# Design review: a minibinder for a GatB/YqeY domain protein

The target is a GatB/YqeY domain-containing protein from Bacteroidota.

Target sequence: MSISSQIQEKLKEAMKAKAKARLTALRGIKSALQLATLDKNDGDLALSEELKVLQKLAKQRVDSMAIYKEQGRDDLFEIEAGELDVIQEFLPEPMDEAELKDLVAKVVSSEGANSLKDMGRVIKEVTKQAEGRADGKRIAQEVKSQLQ

Starting binder: GEEEFFRSLRAFVREFRRIPNPTPRERRLAKEALLEAFLEFLKENGIKVSNKKLVKEFFAVLKQVQ

In silico complex, binder last:
């Protein structure tokens, strides 16, 4: 089931529960997914693409929380923290370093990759198989390490 | 039509820009409202999201909220 479909179900539940803050967070996720679909301009988002959108939303909330904390705006900090919690319901648990190393090793082997020239296609396949459990920076760093 | 609709979106952006130092949250909510209006306009007029001209113009408006 896509994250977009899950969001529609969760919106119905939150409306019935009259959970205003939760509704606001879910509408924000729905909006971001719709915007990404529009920007892609080529059909529905793959799961990996949906997860990248949610990871970006989570990062935006973390960045805003840091700003509000520095400003002493605990009221806004708590609002953003609550929205981050909702976003995180749809994100899988991050891969630890051992899991990521194993995944990259498997892809390097299956792709027959042996040099930095192969980095791009290895990163693409690792990203697909990671299913949002590792960000692109972590993936690129590990792929580069194994192909050096 | 299309011209009238985008004139209204740009008017919304002008009003948003009168806010001094908008918060990250205010920017996000403004973008969400613009997107909702755009998708409703497409639906009401039977226009597909594959219409690249309108989509490109929408993203140009959206950038002005940033």
């Amino acid at each position: 089931m896509s994250i977009s479909s899950q969001i529609q179900e969760k919106l119905k539940e939150a409306m019935k529960a009259k959970a205003k803050a939760r509704l606001t967070a879910l509408r924000g996720i729905k909006s971001a997914l719709q915007l990404a679909t529009l920007d892609k301009n080529d059909g529905d988002l793959a799961l990996s693409e949906e997860l990248k959108v949610l990871q970006k939303l989570a990062k935006q909330r973390v960045d805003s929380m840091a700003i509000y904390k520095e400003q002493g705006r605990d009221d806004l900090f708590e609002i953003e923290a609550g929205e981050l919690d909702v976003i995180q319901e749809f994100l899988p648990e991050p891969m630890d370093e051992a899991e990521l190393k194993d995944l990259v090793a498997k892809v390097v082997s299956s792709e027959g990759a042996n040099s930095l020239k192969d980095m791009g296609r290895v990163i693409k396949e690792v990203t697909k198989q990671a299913e949002g459990r590792a960000d692109g920076k972590r993936i690129a760093q590990e792929v580069k390490s194994q192909l050096q | 039509g299309e011209e009238e609709f985008f004139r209204s979106l740009r008017a919304f952006v002008r009003e948003f820009r009168r806010i001094p130092n908008p918060t990250p949250r205010e920017r996000r909510l403004a973008k969400e409202a613009l997107l909702e209006a755009f998708l409703e306009f497409l639906k009401e007029n039977g226009i597909k999201v594959s219409n690249k001209k309108l989509v490109k113009e929408f993203f140009a408006v959206l950038k002005q909220v940033q």

All structures here are computed, and each mutation's effect is inferred from those predictions rather than measured.

## Binder helix 2 and its neighbours

Round 1 combines p.Arg28Glu and p.Leu62Met. The variant seems, in the model, to bind less strongly than the template, the best design so far, which here is the starting binder. On binder helix 2, Arg28 forms a salt bridge with target Glu80 while lying against the like-charged target Arg61. Glu28 pairs with Arg61 instead, giving up Glu80. On helix 3, Met62 keeps leucine's contact with target Leu35. Elsewhere, binder Pro24 loses target Tyr68 and binder Leu39 loses target Gln34. The charge reversal is a plausible cause, but neither mutation is isolated.

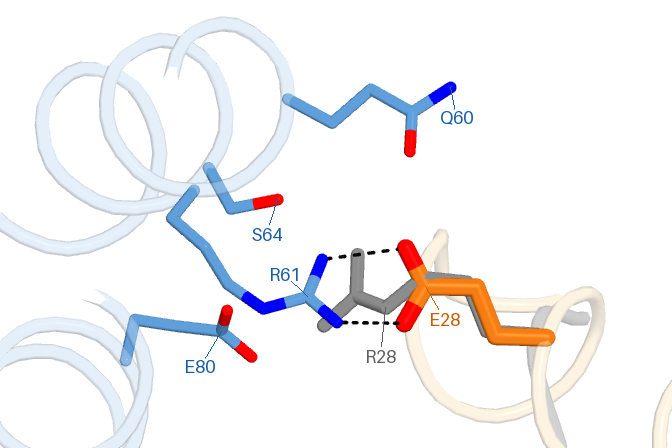
Close-up of p.Arg28Glu near target Arg61 and Glu80, with the old side chain gray, the new one orange and target residues blue. Throughout, dashed lines are the polar contacts of just the one model drawn; only those that persist from model to model count as bonds in the text.

Round 2 pairs p.Arg25Lys with p.Arg28Tyr, and the predicted interaction suffers badly. In the template, Arg25 on helix 2 rests on target Ile79 and forms salt bridges with target Glu80 and Glu83. Lysine keeps the charge in a shorter side chain, while tyrosine removes it at position 28. The model cannot place this variant reliably, perhaps because both changes disturb the pairing with Glu80.

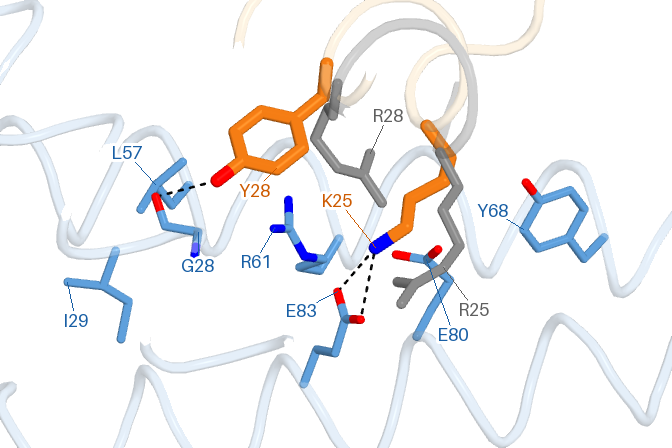
Close-up of p.Arg25Lys and p.Arg28Tyr near target Arg61, Tyr68, Glu80 and Glu83.

Carrying p.Arg28Val and p.Glu32Lys in round 3, the design is predicted to be a far weaker binder than the template. Valine cannot replace Arg28's salt bridge, and lysine reverses the charge where binder Glu32 meets target Ser31. With no dependable bound structure, their effects cannot be separated.

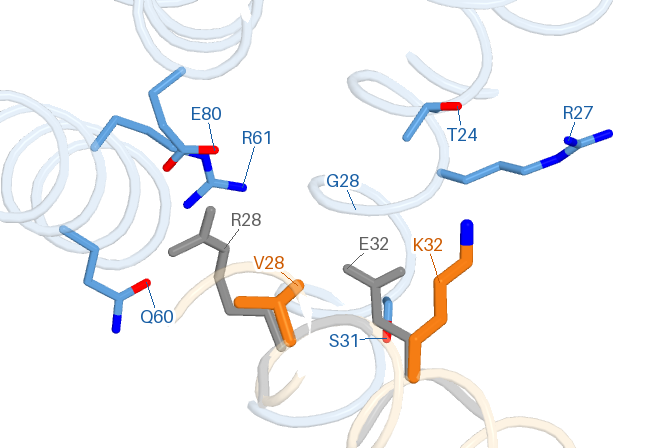
Close-up of p.Arg28Val and p.Glu32Lys, laid onto the template's pose, near target Ser31, Arg61 and Glu80.

In round 4's model, p.Pro24Ile with p.Leu39Gln appears to leave the binder much worse at binding. Pro24, at the start of helix 2, sits against target Ser64 and Tyr68, while Leu39 farther along meets target Gln34. The variant's placement is uncertain. Losing proline's compact ring or leucine's nonpolar surface could each matter.

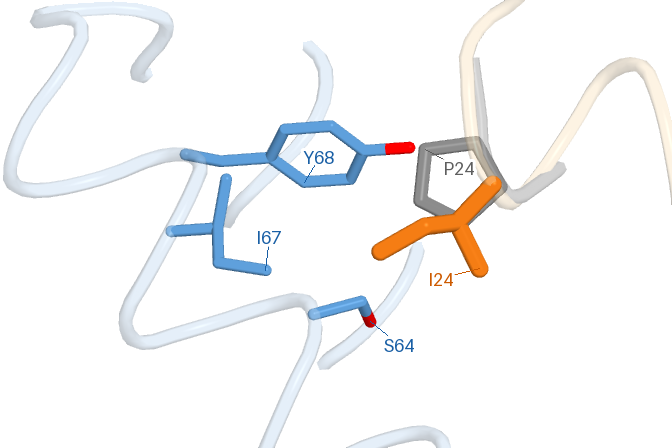
Close-up of p.Pro24Ile near target Ser64, Ile67 and Tyr68.

Round 5 brings p.Arg28Asn and p.Leu35Ser, and the modelled hold on the target is far looser than the template's. Binder Leu35, in helix 2, normally nestles against target Ser31 and Leu35. Serine offers little hydrophobic surface, and asparagine lacks arginine's charge and reach. Either loss might explain why no convincing complex emerges.

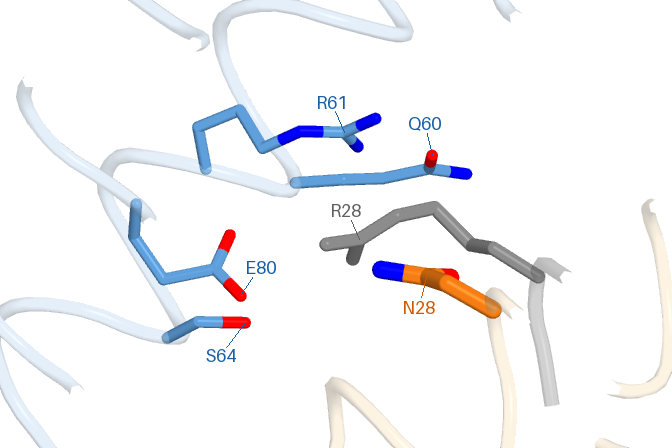
Close-up of p.Arg28Asn near target Gln60, Arg61, Ser64 and Glu80.

## The helical faces and connecting loop

Round 6 tests p.Leu62Glu, which seems to bind less strongly than the template in the prediction. Binder Leu62 lies against target Leu35, whereas Glu62 only grazes it. A carboxylate is probably a poor partner for this nonpolar surface.

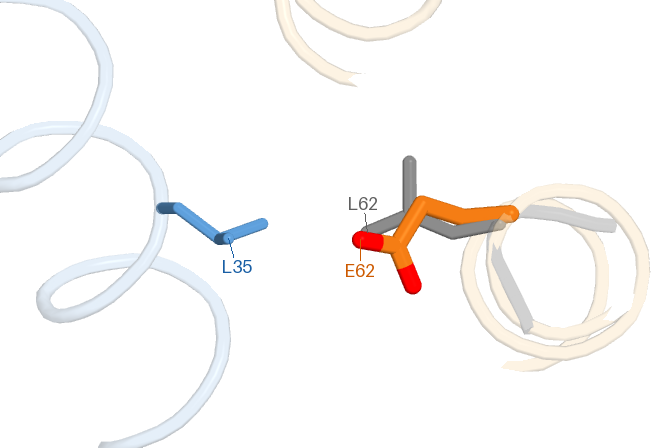
Close-up of p.Leu62Glu beside target Leu35.

With p.Leu29Lys in round 7, the computed interaction benefits. Leu29 on helix 2 has no steady target contact, and Lys29 merely brushes target Thr24. Lysine may suit a partly exposed position better, but the contacts do not explain the gain. This variant becomes the template.

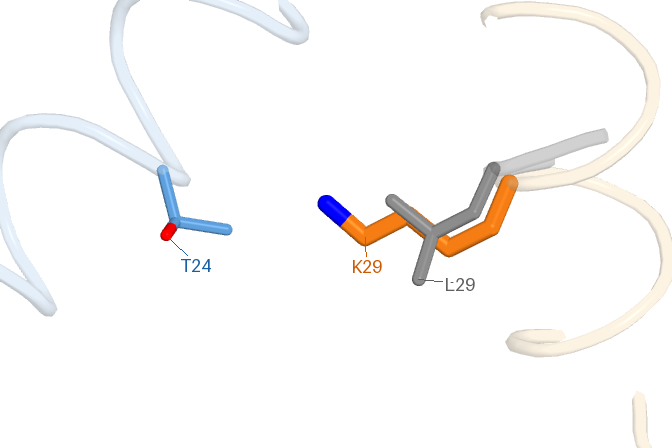
Close-up of p.Leu29Lys near target Thr24.

Carrying p.Leu35Val in round 8, the binder is expected to perform much like the template. Val35 keeps target Leu35 but loses Ser31, while target Leu38 gains contact with binder Leu39 and loses binder Val55. The patch apparently accommodates a smaller hydrophobic residue. The template keeps leucine.

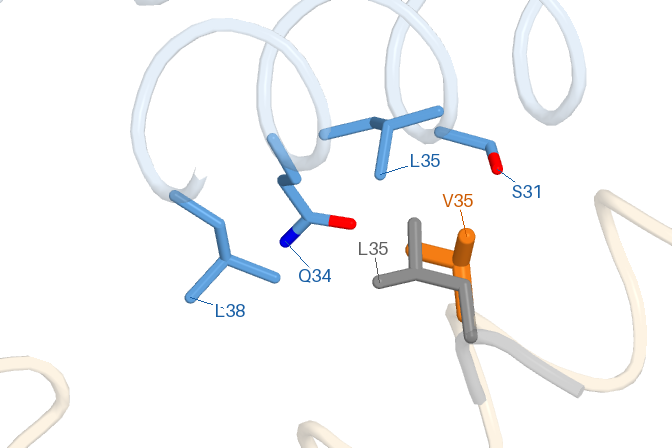
Close-up of p.Leu35Val near target Ser31, Gln34, Leu35 and Leu38.

In round 9's model, p.Ser50Thr appears to leave the binder no better or worse at binding. In the loop between helices 2 and 3, either side chain only skims target Asn41, so the extra methyl group has little to engage. The template is unchanged.

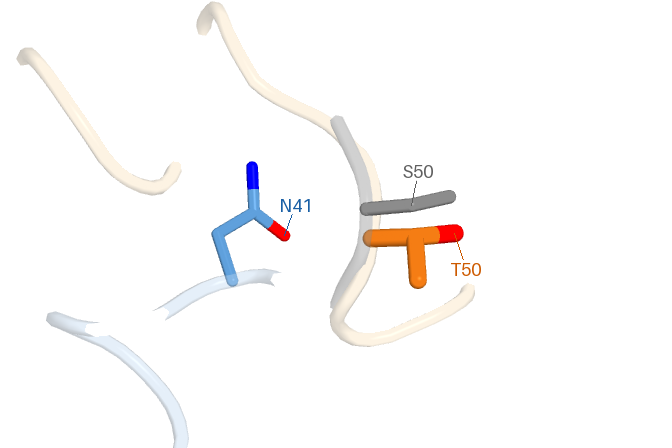
Close-up of p.Ser50Thr near target Asn41.

Round 10 introduces p.Val49Tyr, and the predicted hold is neither firmer nor looser than the template's. Both residues lean on target Leu38 from the binder's loop. There seems to be room for a ring but no reward for it, and valine stays.

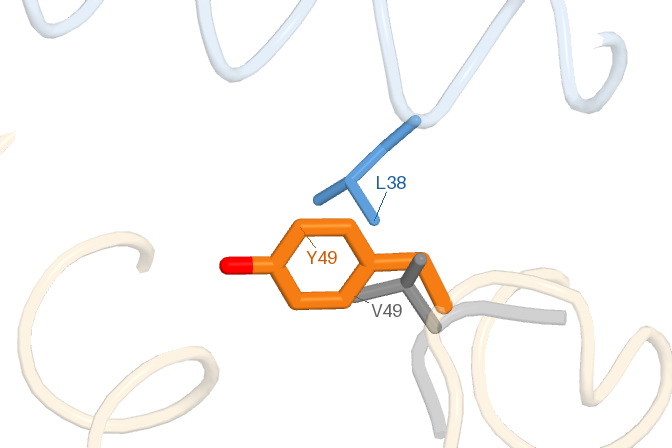
Close-up of p.Val49Tyr beside target Leu38.

## The site around target Glu80 and Glu83

Round 11 combines p.Arg25Tyr and p.Arg28Asn, and the modelled variant seems to bind far less strongly than the template. Besides its salt bridges and Ile79 contact, the template's Arg25 has a backbone hydrogen bond to target Tyr68. Tyr25 makes only glancing contact with those partners, Asn28 scarcely reaches target Arg61, and binder Leu39 loses target Gln34. Neutral side chains leave the target glutamates without their salt bridges, a likely cause.

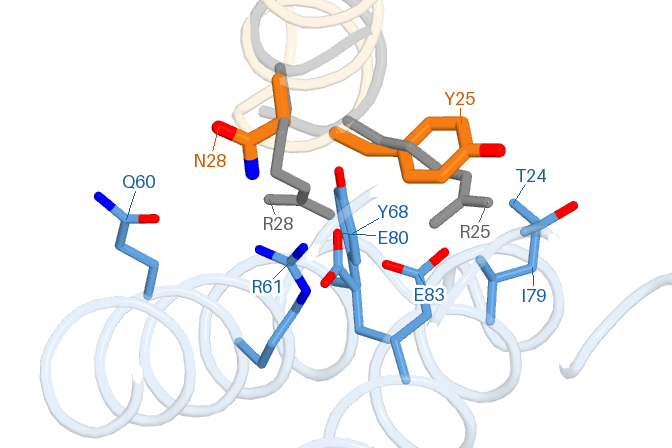
Close-up of p.Arg25Tyr and p.Arg28Asn near target Arg61, Tyr68, Ile79, Glu80 and Glu83.

Round 12 makes p.Arg28Lys alone, and the predicted interaction suffers severely. The model finds no trustworthy placement, although the positive charge remains. Arginine's longer reach and flat guanidinium group may be what let it pair with target Glu80 while lying against Arg61.

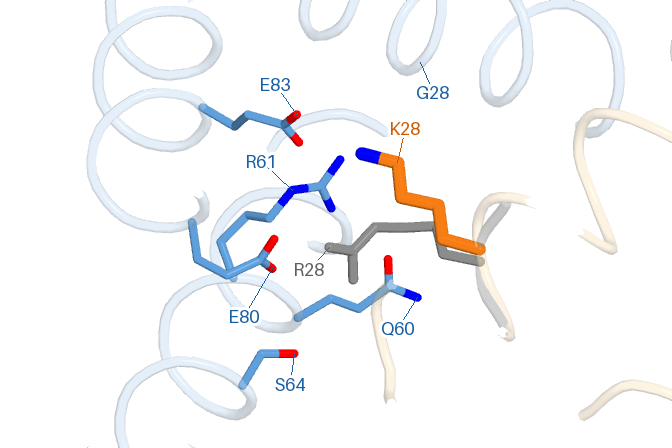
Close-up of p.Arg28Lys, laid onto the template's pose, near target Arg61, Ser64 and Glu80.

Carrying only p.Arg25Lys in round 13, the design is predicted to be a much weaker binder than the template. Again the bound arrangement is uncertain. A guanidinium group can donate hydrogen bonds across a broad edge, and lysine's amine may be unable to span target Glu80 and Glu83 in the same way.

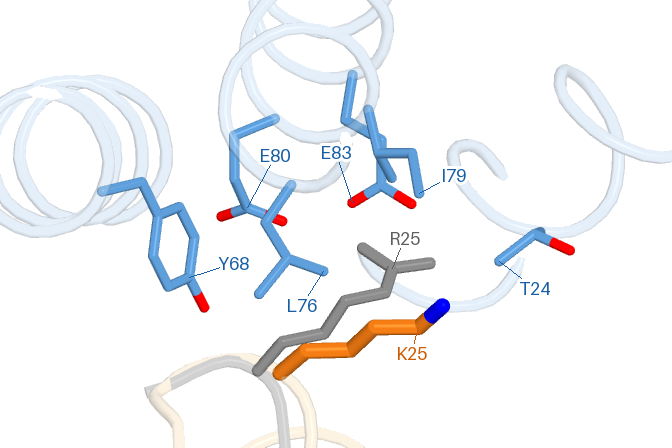
Close-up of p.Arg25Lys, laid onto the template's pose, near target Tyr68, Ile79, Glu80 and Glu83.

## The binder's loops and periphery

In round 14's model, p.Val49Thr with p.Ser50Thr appears to leave the binder better at binding. Thr49, similar to valine in shape, still rests on target Leu38, and Thr50 still only brushes target Asn41. Since p.Ser50Thr alone makes no difference in round 9, the gain may come from Thr49 or from the pairing; the contacts do not show why. Both mutations enter the template.

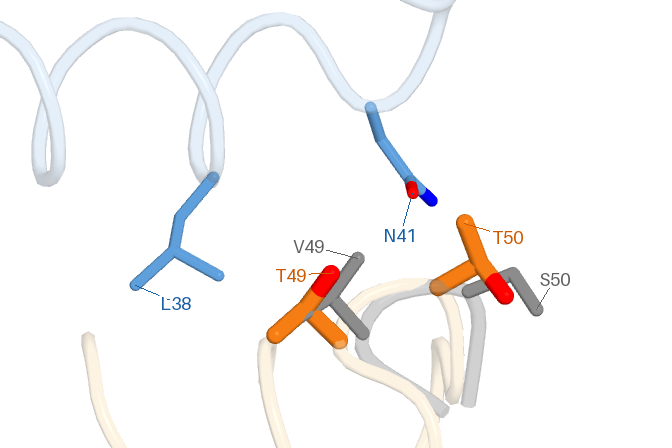
Close-up of p.Val49Thr and p.Ser50Thr near target Leu38 and Asn41.

With p.Glu3Arg in round 15, the computed hold matches the template's. Neither residue at this helix 1 position has a steady target contact, which probably explains why reversing the charge matters so little. Glu3 stays.

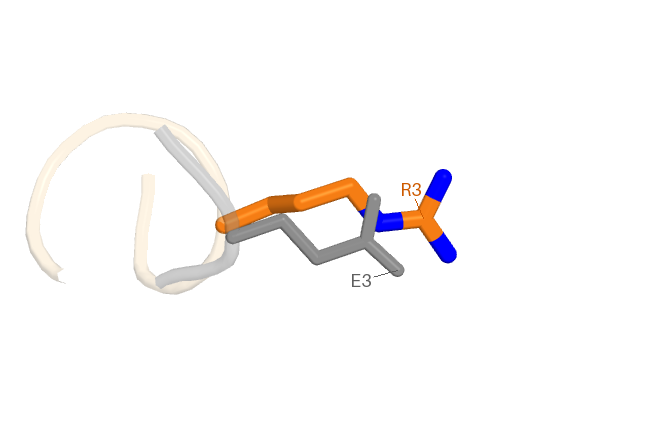
Close-up of p.Glu3Arg, with no target residue near enough to draw.

Round 16 tests p.Asn51His, which seems to bind about as strongly as the template in the model. Neither asparagine nor histidine engages the target consistently from this loop position, and the mutation is not kept.

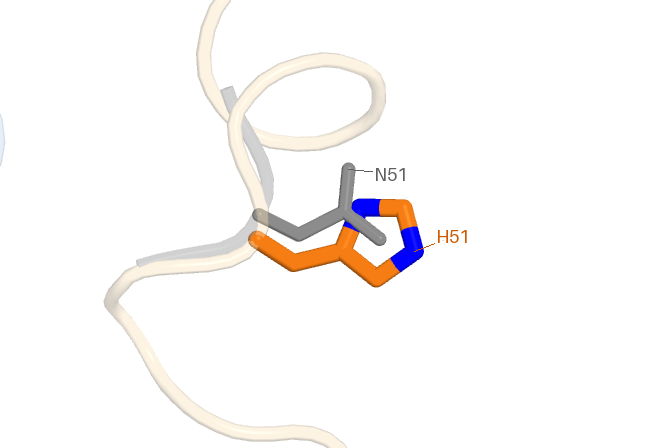
Close-up of p.Asn51His, with no target residue near enough to draw.

Round 17 pairs p.Ile19Lys with p.Lys63Arg, and the predicted interaction is essentially unaffected. Loop position 19 and helix 3 position 63 lack lasting target contacts before and after. Binder Arg28 gains a hydrogen bond to target Ser64 without evident benefit, and the template stands.

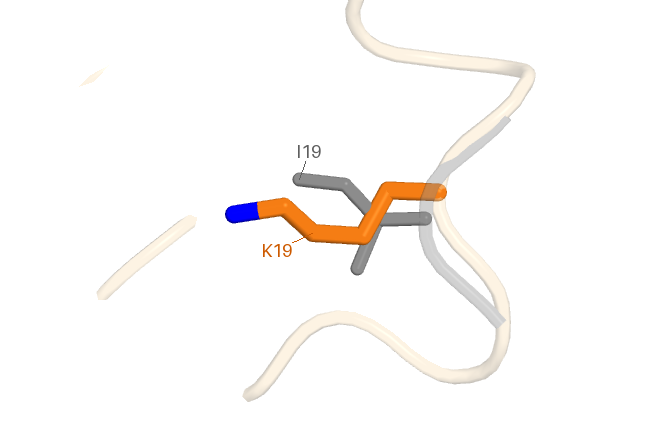
Close-up of p.Ile19Lys, with no target residue near enough to draw.

## Around target Leu38 and across the interface

Carrying p.Leu39Ile and p.Phe59Arg in round 18, the design is expected to be a weaker binder than the template. Phe59 on helix 3 covers target Leu35, Leu38 and Asp39. Arg59 instead forms a salt bridge with Asp39 and a hydrogen bond to the backbone of target Leu35. Ile39 only grazes target Gln34 and Leu38, though binder Phe58 gains contact with Leu38. The new polar bonds apparently fail to repay the packing lost across the two positions.

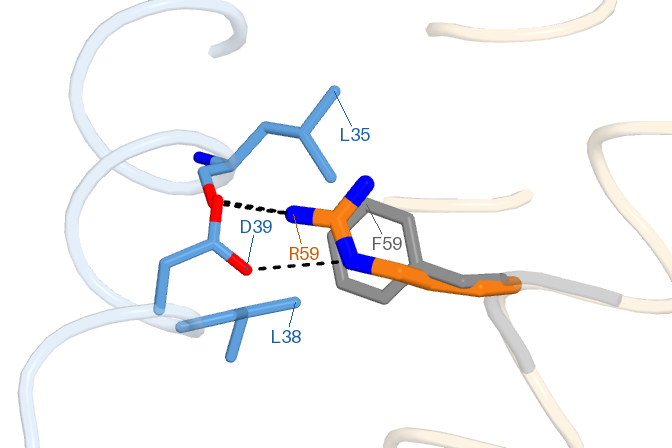
Close-up of p.Phe59Arg near target Leu35, Leu38 and Asp39.

In round 19's model, p.Arg25Asn with p.Phe38Ile appears to leave the binder far worse at binding, with no reliable placement. Asparagine cannot reproduce Arg25's salt bridges, and isoleucine removes the helix 2 ring that lies against target Leu38. Given round 13, losing Arg25 could suffice, so Ile38's own effect is unknown.

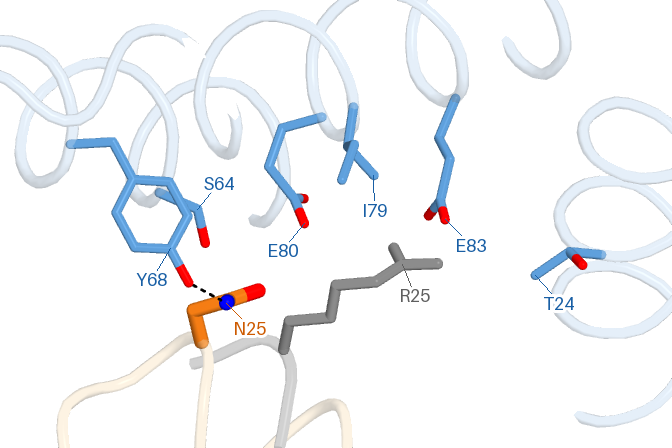
Close-up of p.Arg25Asn near target Tyr68, Ile79, Glu80 and Glu83.

## What the target asks of a binder

The best design is the round 14 template, carrying p.Leu29Lys, p.Val49Thr and p.Ser50Thr. It is predicted to bind better than the starting design, with a confidently modelled interface.

Final binder: GEEEFFRSLRAFVREFRRIPNPTPRERRKAKEALLEAFLEFLKENGIKTTNKKLVKEFFAVLKQVQ

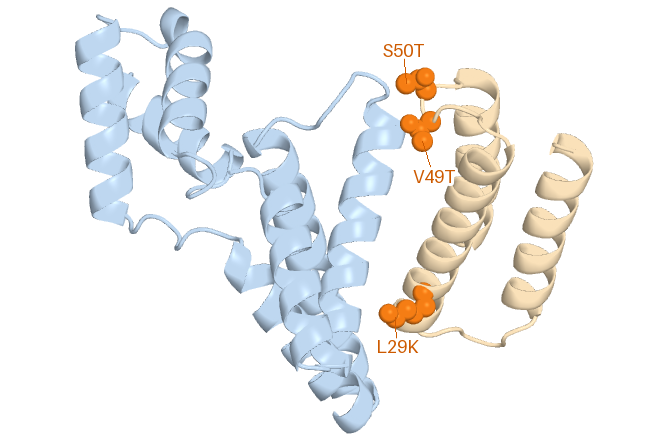
The whole final complex, with the target pale blue, the binder pale orange and side chains that differ from the start as orange spheres.

The predictions favor arginine at binder positions 25 and 28, facing target Glu80 and Glu83, with Arg28 retained despite its closeness to target Arg61. Even lysine fares very poorly at either position. Nearby, binder Thr23 and Pro24 rest on target Tyr68.

Around target Leu35 and Leu38, the models favor hydrophobic cover, supplied by binder Leu35, Phe38, Val55, Phe59 and Leu62, with Leu39 against target Gln34. Valine is tolerated at 35. The evidence for keeping Pro24, Phe38, Leu39 and Phe59 comes only from their contacts and from paired mutations.

The predicted gains lie at the edges, with lysine at 29 and threonines at 49 and 50, while the changes tried away from the target make little difference. Above all, the predictions argue against replacing Arg25 or Arg28, and against putting charge on the target's leucine patch, as Glu62 shows most directly.